The target was a GIY-YIG domain-containing protein from Cafeteria roenbergensis virus.

Target sequence: MNNYNLYLLTHTIHNRTYLGITNNLQRRIRQHNCEIKGGARYTSSFLLGGNWEYHFIKGKLTKSQALSYERTIKNMRRKGKGKTPVERRMYLIYKVCINLND

Starting nanobody, numbered sequentially along the chain: QVQLQESGGGLVQAGGSLRLSCAASGRTSSISIIGWFRQAPGTEREFVAAIFRSGGTKYYADSVKGRFTISIDKAKNTVYLQMNSLKPEDTAVYYCAALASSGGRYADPYWGQGTQVTVSS

All structures and binding outcomes described here were predicted by computation, and none was measured experimentally.

With L99V+P109R, predicted affinity fell sharply from that of the starting design, the first reference. In CDR3, Leu99 had packed against target Tyr94 and Ile98, and Pro109 against Ile98. The variant could not be placed reliably on the target. A shorter side chain and a new charge may both have suited this hydrophobic patch poorly.

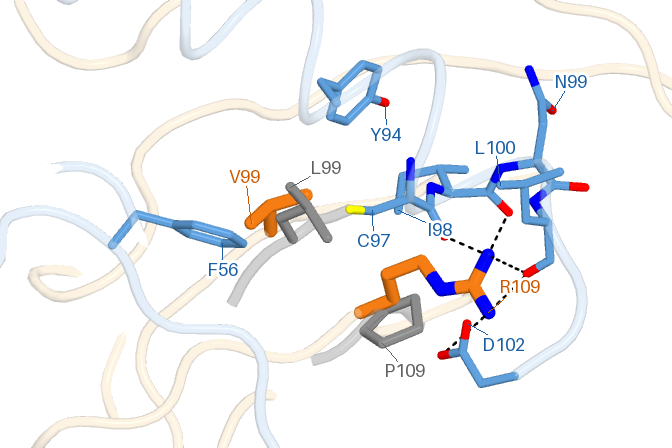
L99V+P109R near target Tyr94 and Ile98, with old side chains in gray, new ones in orange and target residues in blue. In every panel, a dashed line is a polar contact in that particular model; a bond that most other predictions lack is treated as absent in the text.

K58T+P109N pushed predicted binding upward, and this variant became the reference. Binder position 58, in CDR2, made no lasting contact before or after. Asn109 kept proline's packing on target Ile98 and added hydrogen bonds to the backbone of Cys97 and Ile98, at the end of a helix. These bonds plausibly contributed, although the swaps were not tested separately. Binder Leu99 also shifted from target Ile98 toward Phe56, and binder Asp62 lost its salt bridge to target Lys81.

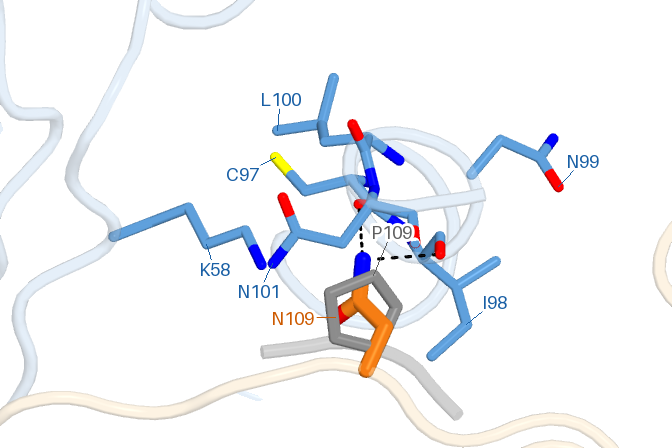
P109N beside target Cys97, Ile98 and Leu100.

A50W+A107W appeared to hurt predicted binding severely. Ala50 in CDR2 had rested against target Tyr94, while Ala107 in CDR3 had packed on target Phe56 and paired with the Ile57 backbone. No dependable complex emerged, suggesting that at least one site lacked room for tryptophan.

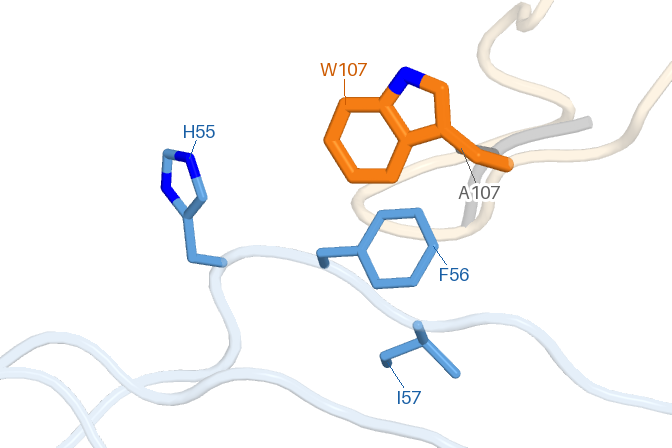
A107W beside target His55, Phe56 and Ile57.

Relative to the reference, S54T+R105H left the predicted association essentially unchanged. Binder Thr54, like serine, only grazed target Glu87. His105 reproduced arginine's packing on target Tyr54, His55 and Ile57 and its hydrogen bonds to the target backbone, so these contacts did not seem to require arginine.

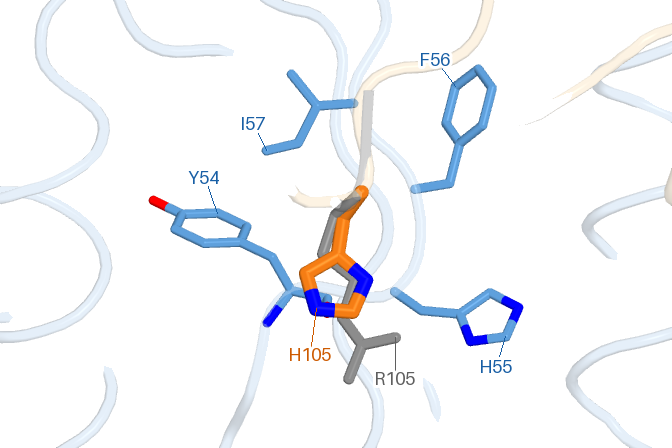
R105H along target Tyr54, His55 and Ile57.

The modelled effect of Y106E+A107S was reduced target engagement. Tyr106 had packed against target Leu25 and Ile57, whereas glutamate contacted Gly59 and hydrogen-bonded to its backbone. Ser107 kept alanine's contacts and added a bond to the target Ile57 backbone, but binder Arg105 lost target Tyr54 and His55. The new polar bonds apparently did not offset the lost contacts.

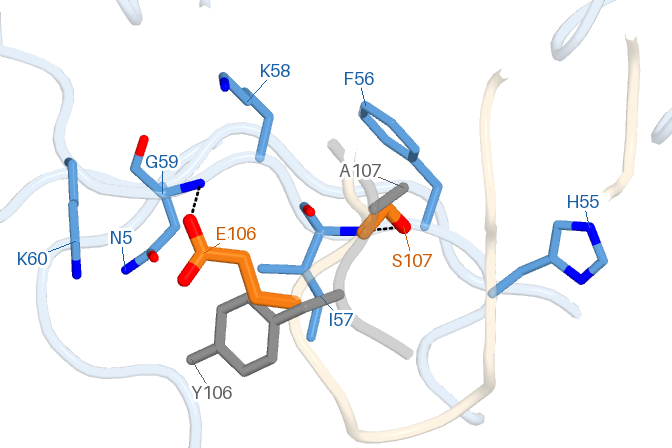
Y106E+A107S near target Phe56, Ile57 and Gly59.

With S101V+G103P, predicted affinity rose, and both swaps joined K58T+P109N in the reference. Neither CDR3 position had made steady contact before. Val101 now brushed target His55, Phe56 and Met90, and Pro103 brushed Tyr54. Nearby, binder Gly104 paired with the target Tyr54 backbone, and Tyr106 gained a hydrogen bond to target Asn5 and packing on Gly59, while Arg105 released Tyr54 and His55. The conformationally restricted valine and proline may have helped shape the loop.

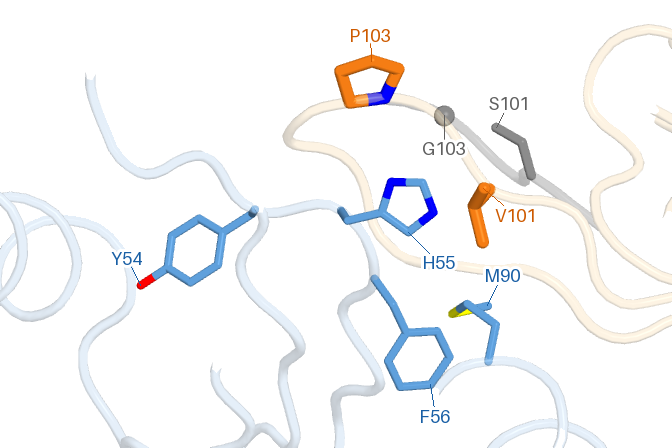
S101V+G103P near target Tyr54, His55, Phe56 and Met90.

Y59R+A107V drove predicted binding steeply downward. Arg59 in CDR2 retained tyrosine's contacts with target Lys81, Gly82 and Tyr91, but put a positive charge beside a lysine. Val107 added packing on target Lys58, while binder Gly104 and Tyr106 lost their bonds to target Tyr54 and Asn5. Charge repulsion or crowding along the target strand could have been responsible.

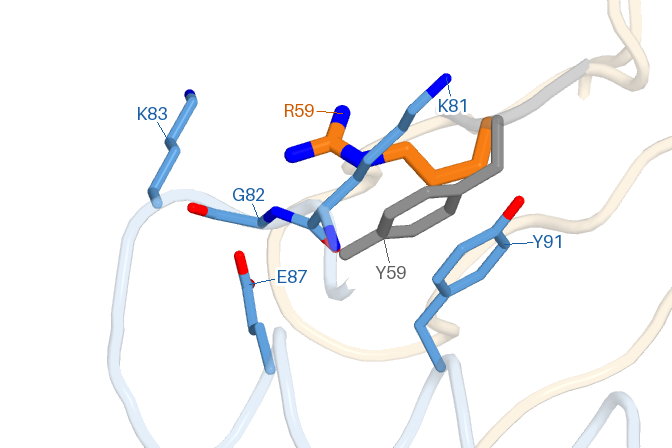
Y59R beside target Lys81, Gly82 and Tyr91.

F52L+N109F seemed to hurt binding in the prediction. In CDR2, Leu52 kept phenylalanine's contact with target Glu87 but not Met90, and binder Thr57 lost its hydrogen bond to Glu87. Phe109 packed against target Lys58, Cys97, Ile98 and Asn101, but gave up asparagine's bonds to the backbone of Cys97, Ile98 and Leu100. Broader packing apparently did not compensate for these losses.

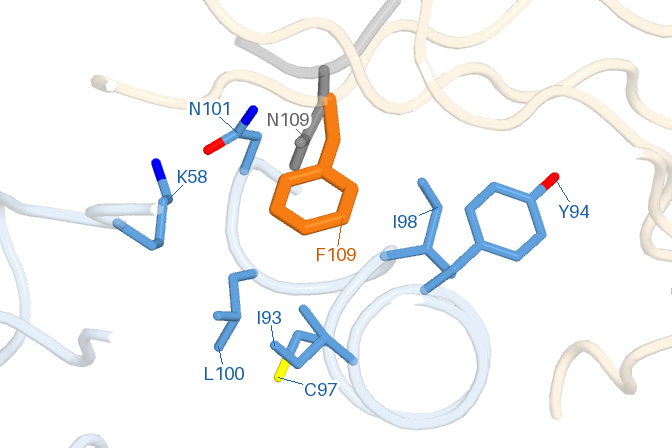
N109F among target Lys58, Cys97, Ile98 and Asn101.

Compared with the reference, I33K+A98H greatly weakened the predicted association. Ile33 in CDR1 had packed on target Tyr94, and Ala98 in CDR3 had lightly touched Tyr94 and Ile98. The variant had no well-defined binding position, possibly because charge or polar bulk disturbed this hydrophobic patch.

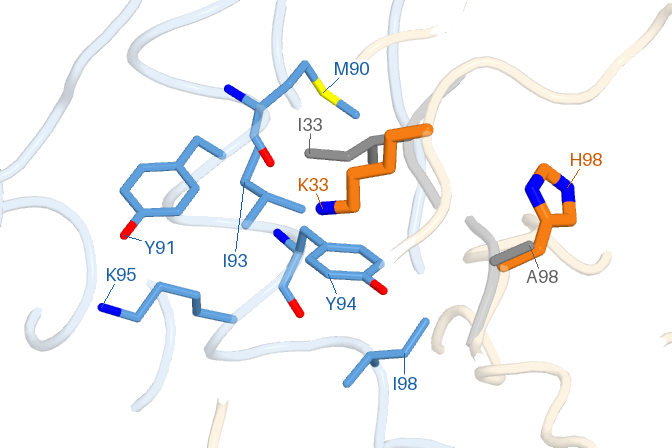
I33K+A98H laid onto the reference pose, near target Tyr94 and Ile98.

The computed effect of A50D+F52P was a large loss of engagement. The binding arrangement became uncertain. Aspartate would put a charge where Ala50 had met target Tyr94, and proline would remove the ring that covered target Glu87 and Met90 and might distort CDR2.

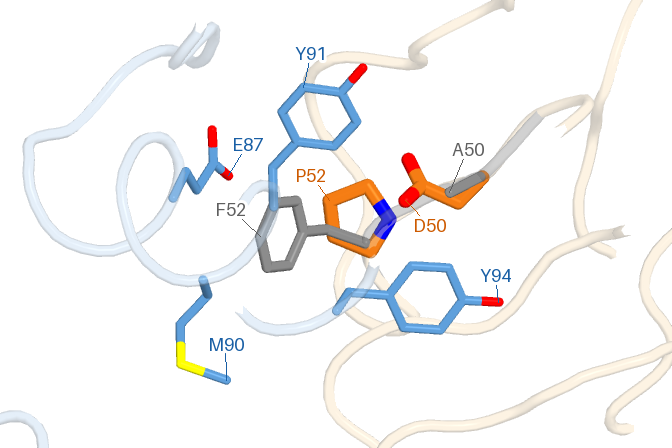
A50D+F52P laid onto the reference pose, near target Glu87, Met90 and Tyr94.

With Y59L+G104W, predicted affinity stayed about where it was. Leu59 still packed on target Lys81 and Tyr91, but lost the Gly82 contact and the bond to the Lys81 backbone. The backbone of binder Tyr60 gained a bond to Lys81, perhaps compensating. Trp104 only skimmed target Ile57 and lost glycine's pairing with Tyr54, which therefore seemed dispensable.

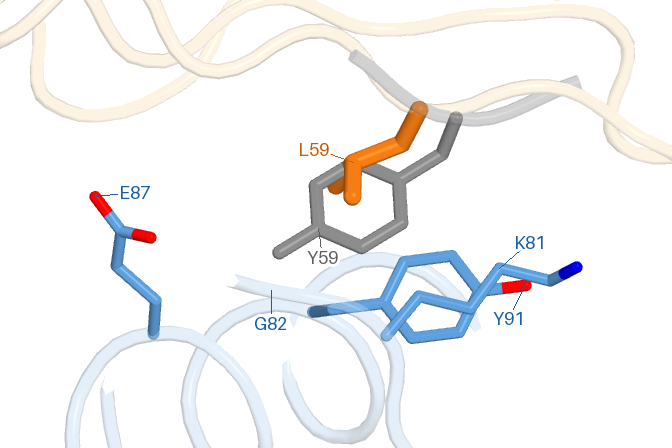
Y59L beside target Lys81, Gly82 and Tyr91.

I33V+Y59V moved predicted binding neither up nor down appreciably. Val33 preserved the packing on target Tyr94. Val59 behaved like leucine, keeping target Lys81 and Tyr91 while the binder Tyr60 backbone bonded to Lys81. Smaller hydrophobic side chains appeared adequate at both positions.

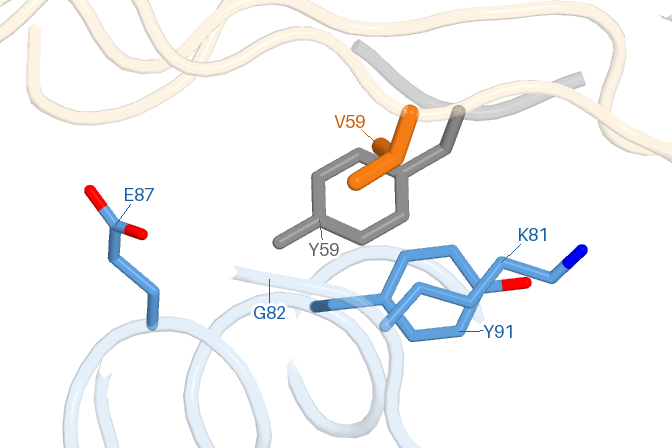
Y59V beside target Lys81 and Tyr91.

G35H+V101T appeared to damage predicted binding heavily. Gly35 in CDR1 had hydrogen-bonded to target Tyr94 through its backbone. Histidine both bonded to and packed on Tyr94, but framework Phe47 lost target Tyr91 and Lys95. Thr101 kept valine's light contacts, so crowding at binder position 35 was the likelier cause.

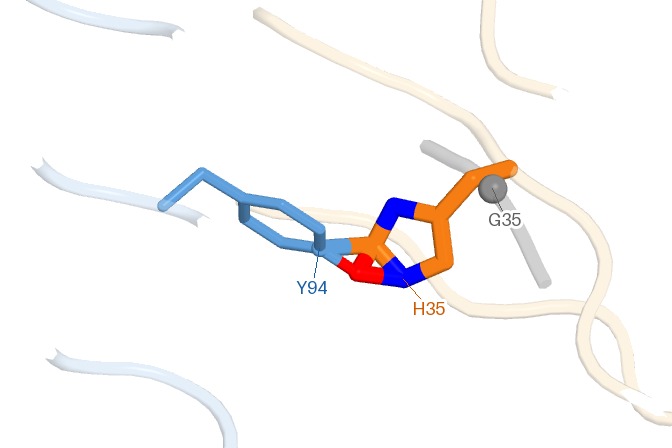
G35H against target Tyr94.

Relative to the reference, P103T+Y106I did not noticeably alter the predicted association. Thr103 packed on target Glu53 instead of brushing Tyr54. Ile106 kept target Ile57 but lost Leu25, Gly59 and the bond to Asn5. Hydrophobic contact with Ile57 may have been sufficient here.

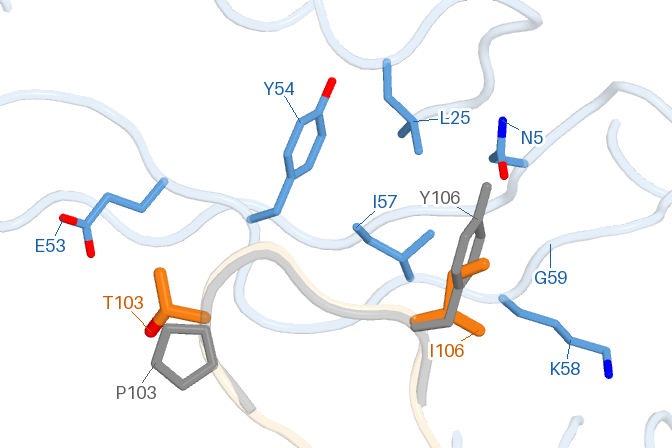
P103T+Y106I near target Asn5, Leu25, Glu53 and Ile57.

The predicted effect of G55W+R105W was reduced engagement. In CDR2, Trp55 packed on target Val86 and Glu87 but lost glycine's backbone bond to Lys83. Where arginine had only grazed target Ile57, Trp105 packed on Tyr54, His55 and Ile57 and bonded to the strand's backbone. However, binder Gly104 and Tyr106 lost their bonds to target Tyr54 and Asn5, so the added bulk displaced existing contacts.

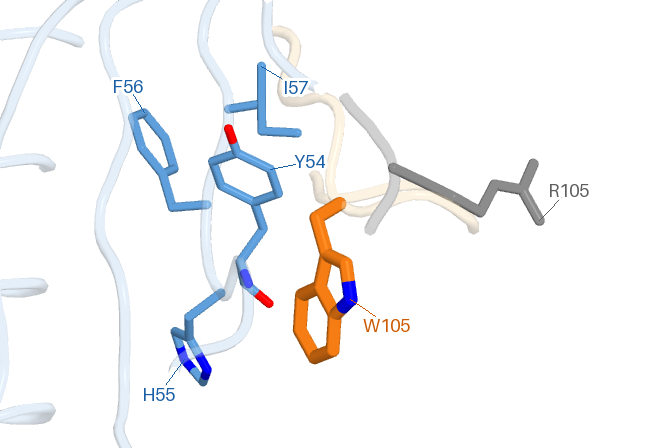
R105W along target Tyr54, His55 and Ile57.

With G55A+R105L, modelled affinity fell. Ala55 lost the bond to target Lys83 and only brushed Glu87. Leu105 packed along target Tyr54, His55 and Ile57, again with loss of the Gly104 and Tyr106 bonds. Other variants had tolerated losing those bonds, which suggested that binder position 55 favored glycine, although neither swap was isolated.

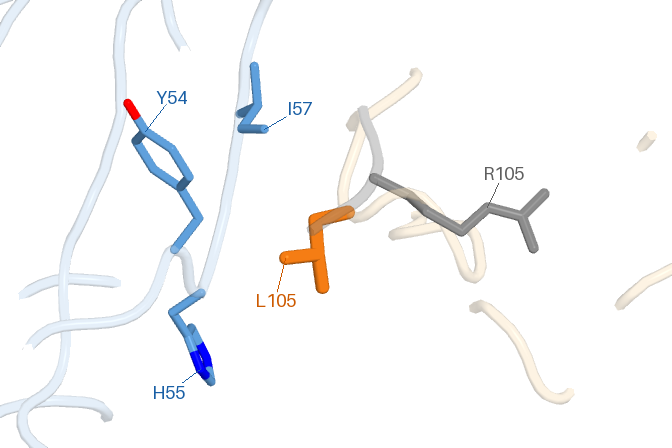
R105L along target Tyr54, His55 and Ile57.

I34K+Y106L pushed predicted binding far downward. Lys34 in CDR1, like isoleucine, scarcely reached target Tyr94. Leu106 kept only target Ile57, as the tolerated Ile106 had, and binder Asn109 lost its bond to target Cys97. These contacts did not explain so large a drop. Position 34 usually faces a nanobody's core, where lysine could have disturbed the fold.

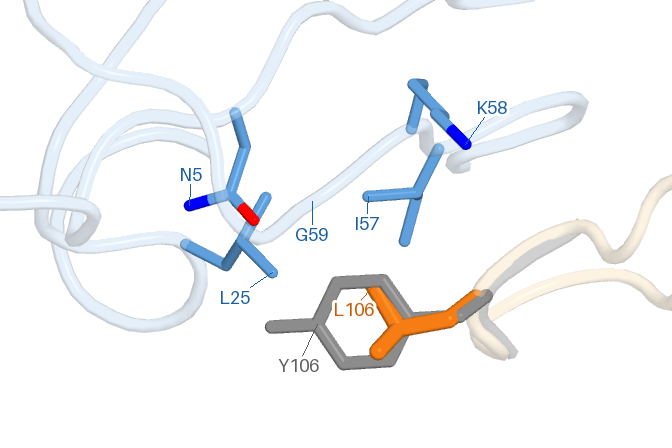
Y106L near target Asn5, Leu25, Ile57 and Gly59.

G104D+Y106I seemed neutral for predicted binding. Asp104 lost the backbone pairing with target Tyr54 and only grazed Ile57, while Ile106 again packed on Ile57 alone. Binder Arg105 regained target Tyr54 and His55, suggesting that CDR3 could hold this strand in more than one way.

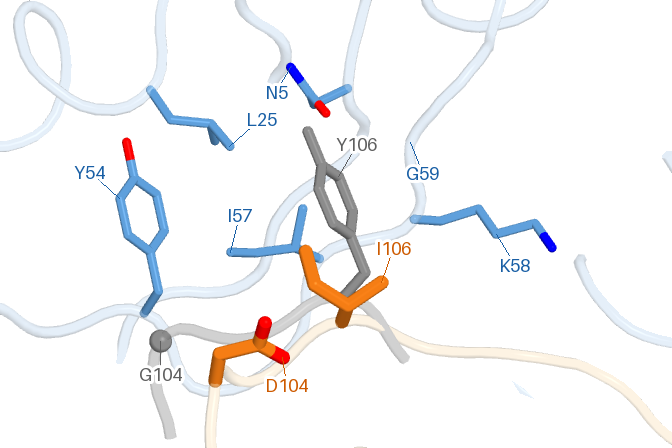
G104D+Y106I near target Asn5, Tyr54 and Ile57.

Compared with the reference, F52N+G104P markedly weakened the predicted association. Asn52 exchanged packing on target Glu87 and Met90 for a hydrogen bond to Glu87. Pro104 made no lasting contact, and binder Tyr106 lost target Asn5 and Gly59. Because tryptophan and aspartate had been tolerated at binder position 104, the missing Phe52 ring or proline's backbone restriction was the more plausible cause.

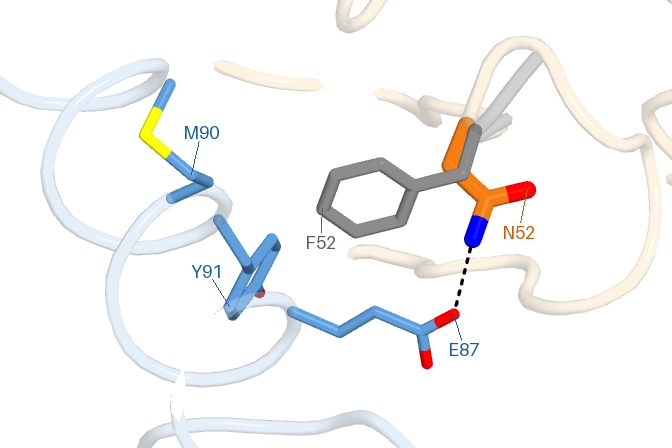
F52N beside target Glu87, Met90 and Tyr91.

The best design overall carried K58T+S101V+G103P+P109N. It was predicted to bind far better than the starting nanobody, with a confidently modelled interface.

Final sequence: QVQLQESGGGLVQAGGSLRLSCAASGRTSSISIIGWFRQAPGTEREFVAAIFRSGGTTYYADSVKGRFTISIDKAKNTVYLQMNSLKPEDTAVYYCAALAVSPGRYADNYWGQGTQVTVSS

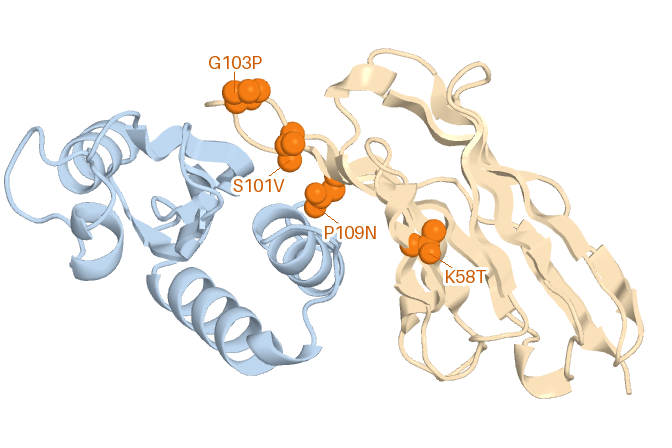
The final complex, with the target in pale blue, the binder in pale orange and side chains that differ from the start as orange spheres.

The predictions favored a close, largely hydrophobic fit around target Tyr94 and Ile98, supplied by binder Ile33, Phe37, Phe47, Leu99 and Trp111, with small residues at positions 35 and 50. Valine also served at binder position 33. In CDR2, they favored phenylalanine at 52 over target Glu87 and Met90, glycine at 55 beside target Lys83, and tyrosine, leucine or valine at 59 against target Lys81 and Tyr91.

In CDR3, the favored arrangement had Ala107 paired with the target Ile57 backbone, tyrosine or isoleucine at 106 against that residue, and Asn109 bonded to the backbone at the end of the target helix. Val101 and Pro103 were favored as a pair, while position 104 accepted tryptophan or aspartate. Because every variant carried two swaps, individual assignments remained inferences. The predictions argued against bulk at binder positions 35, 50, 55 and 107, loss of the ring at 52, and charge at 33, 34, 50, 59, 106 or 109.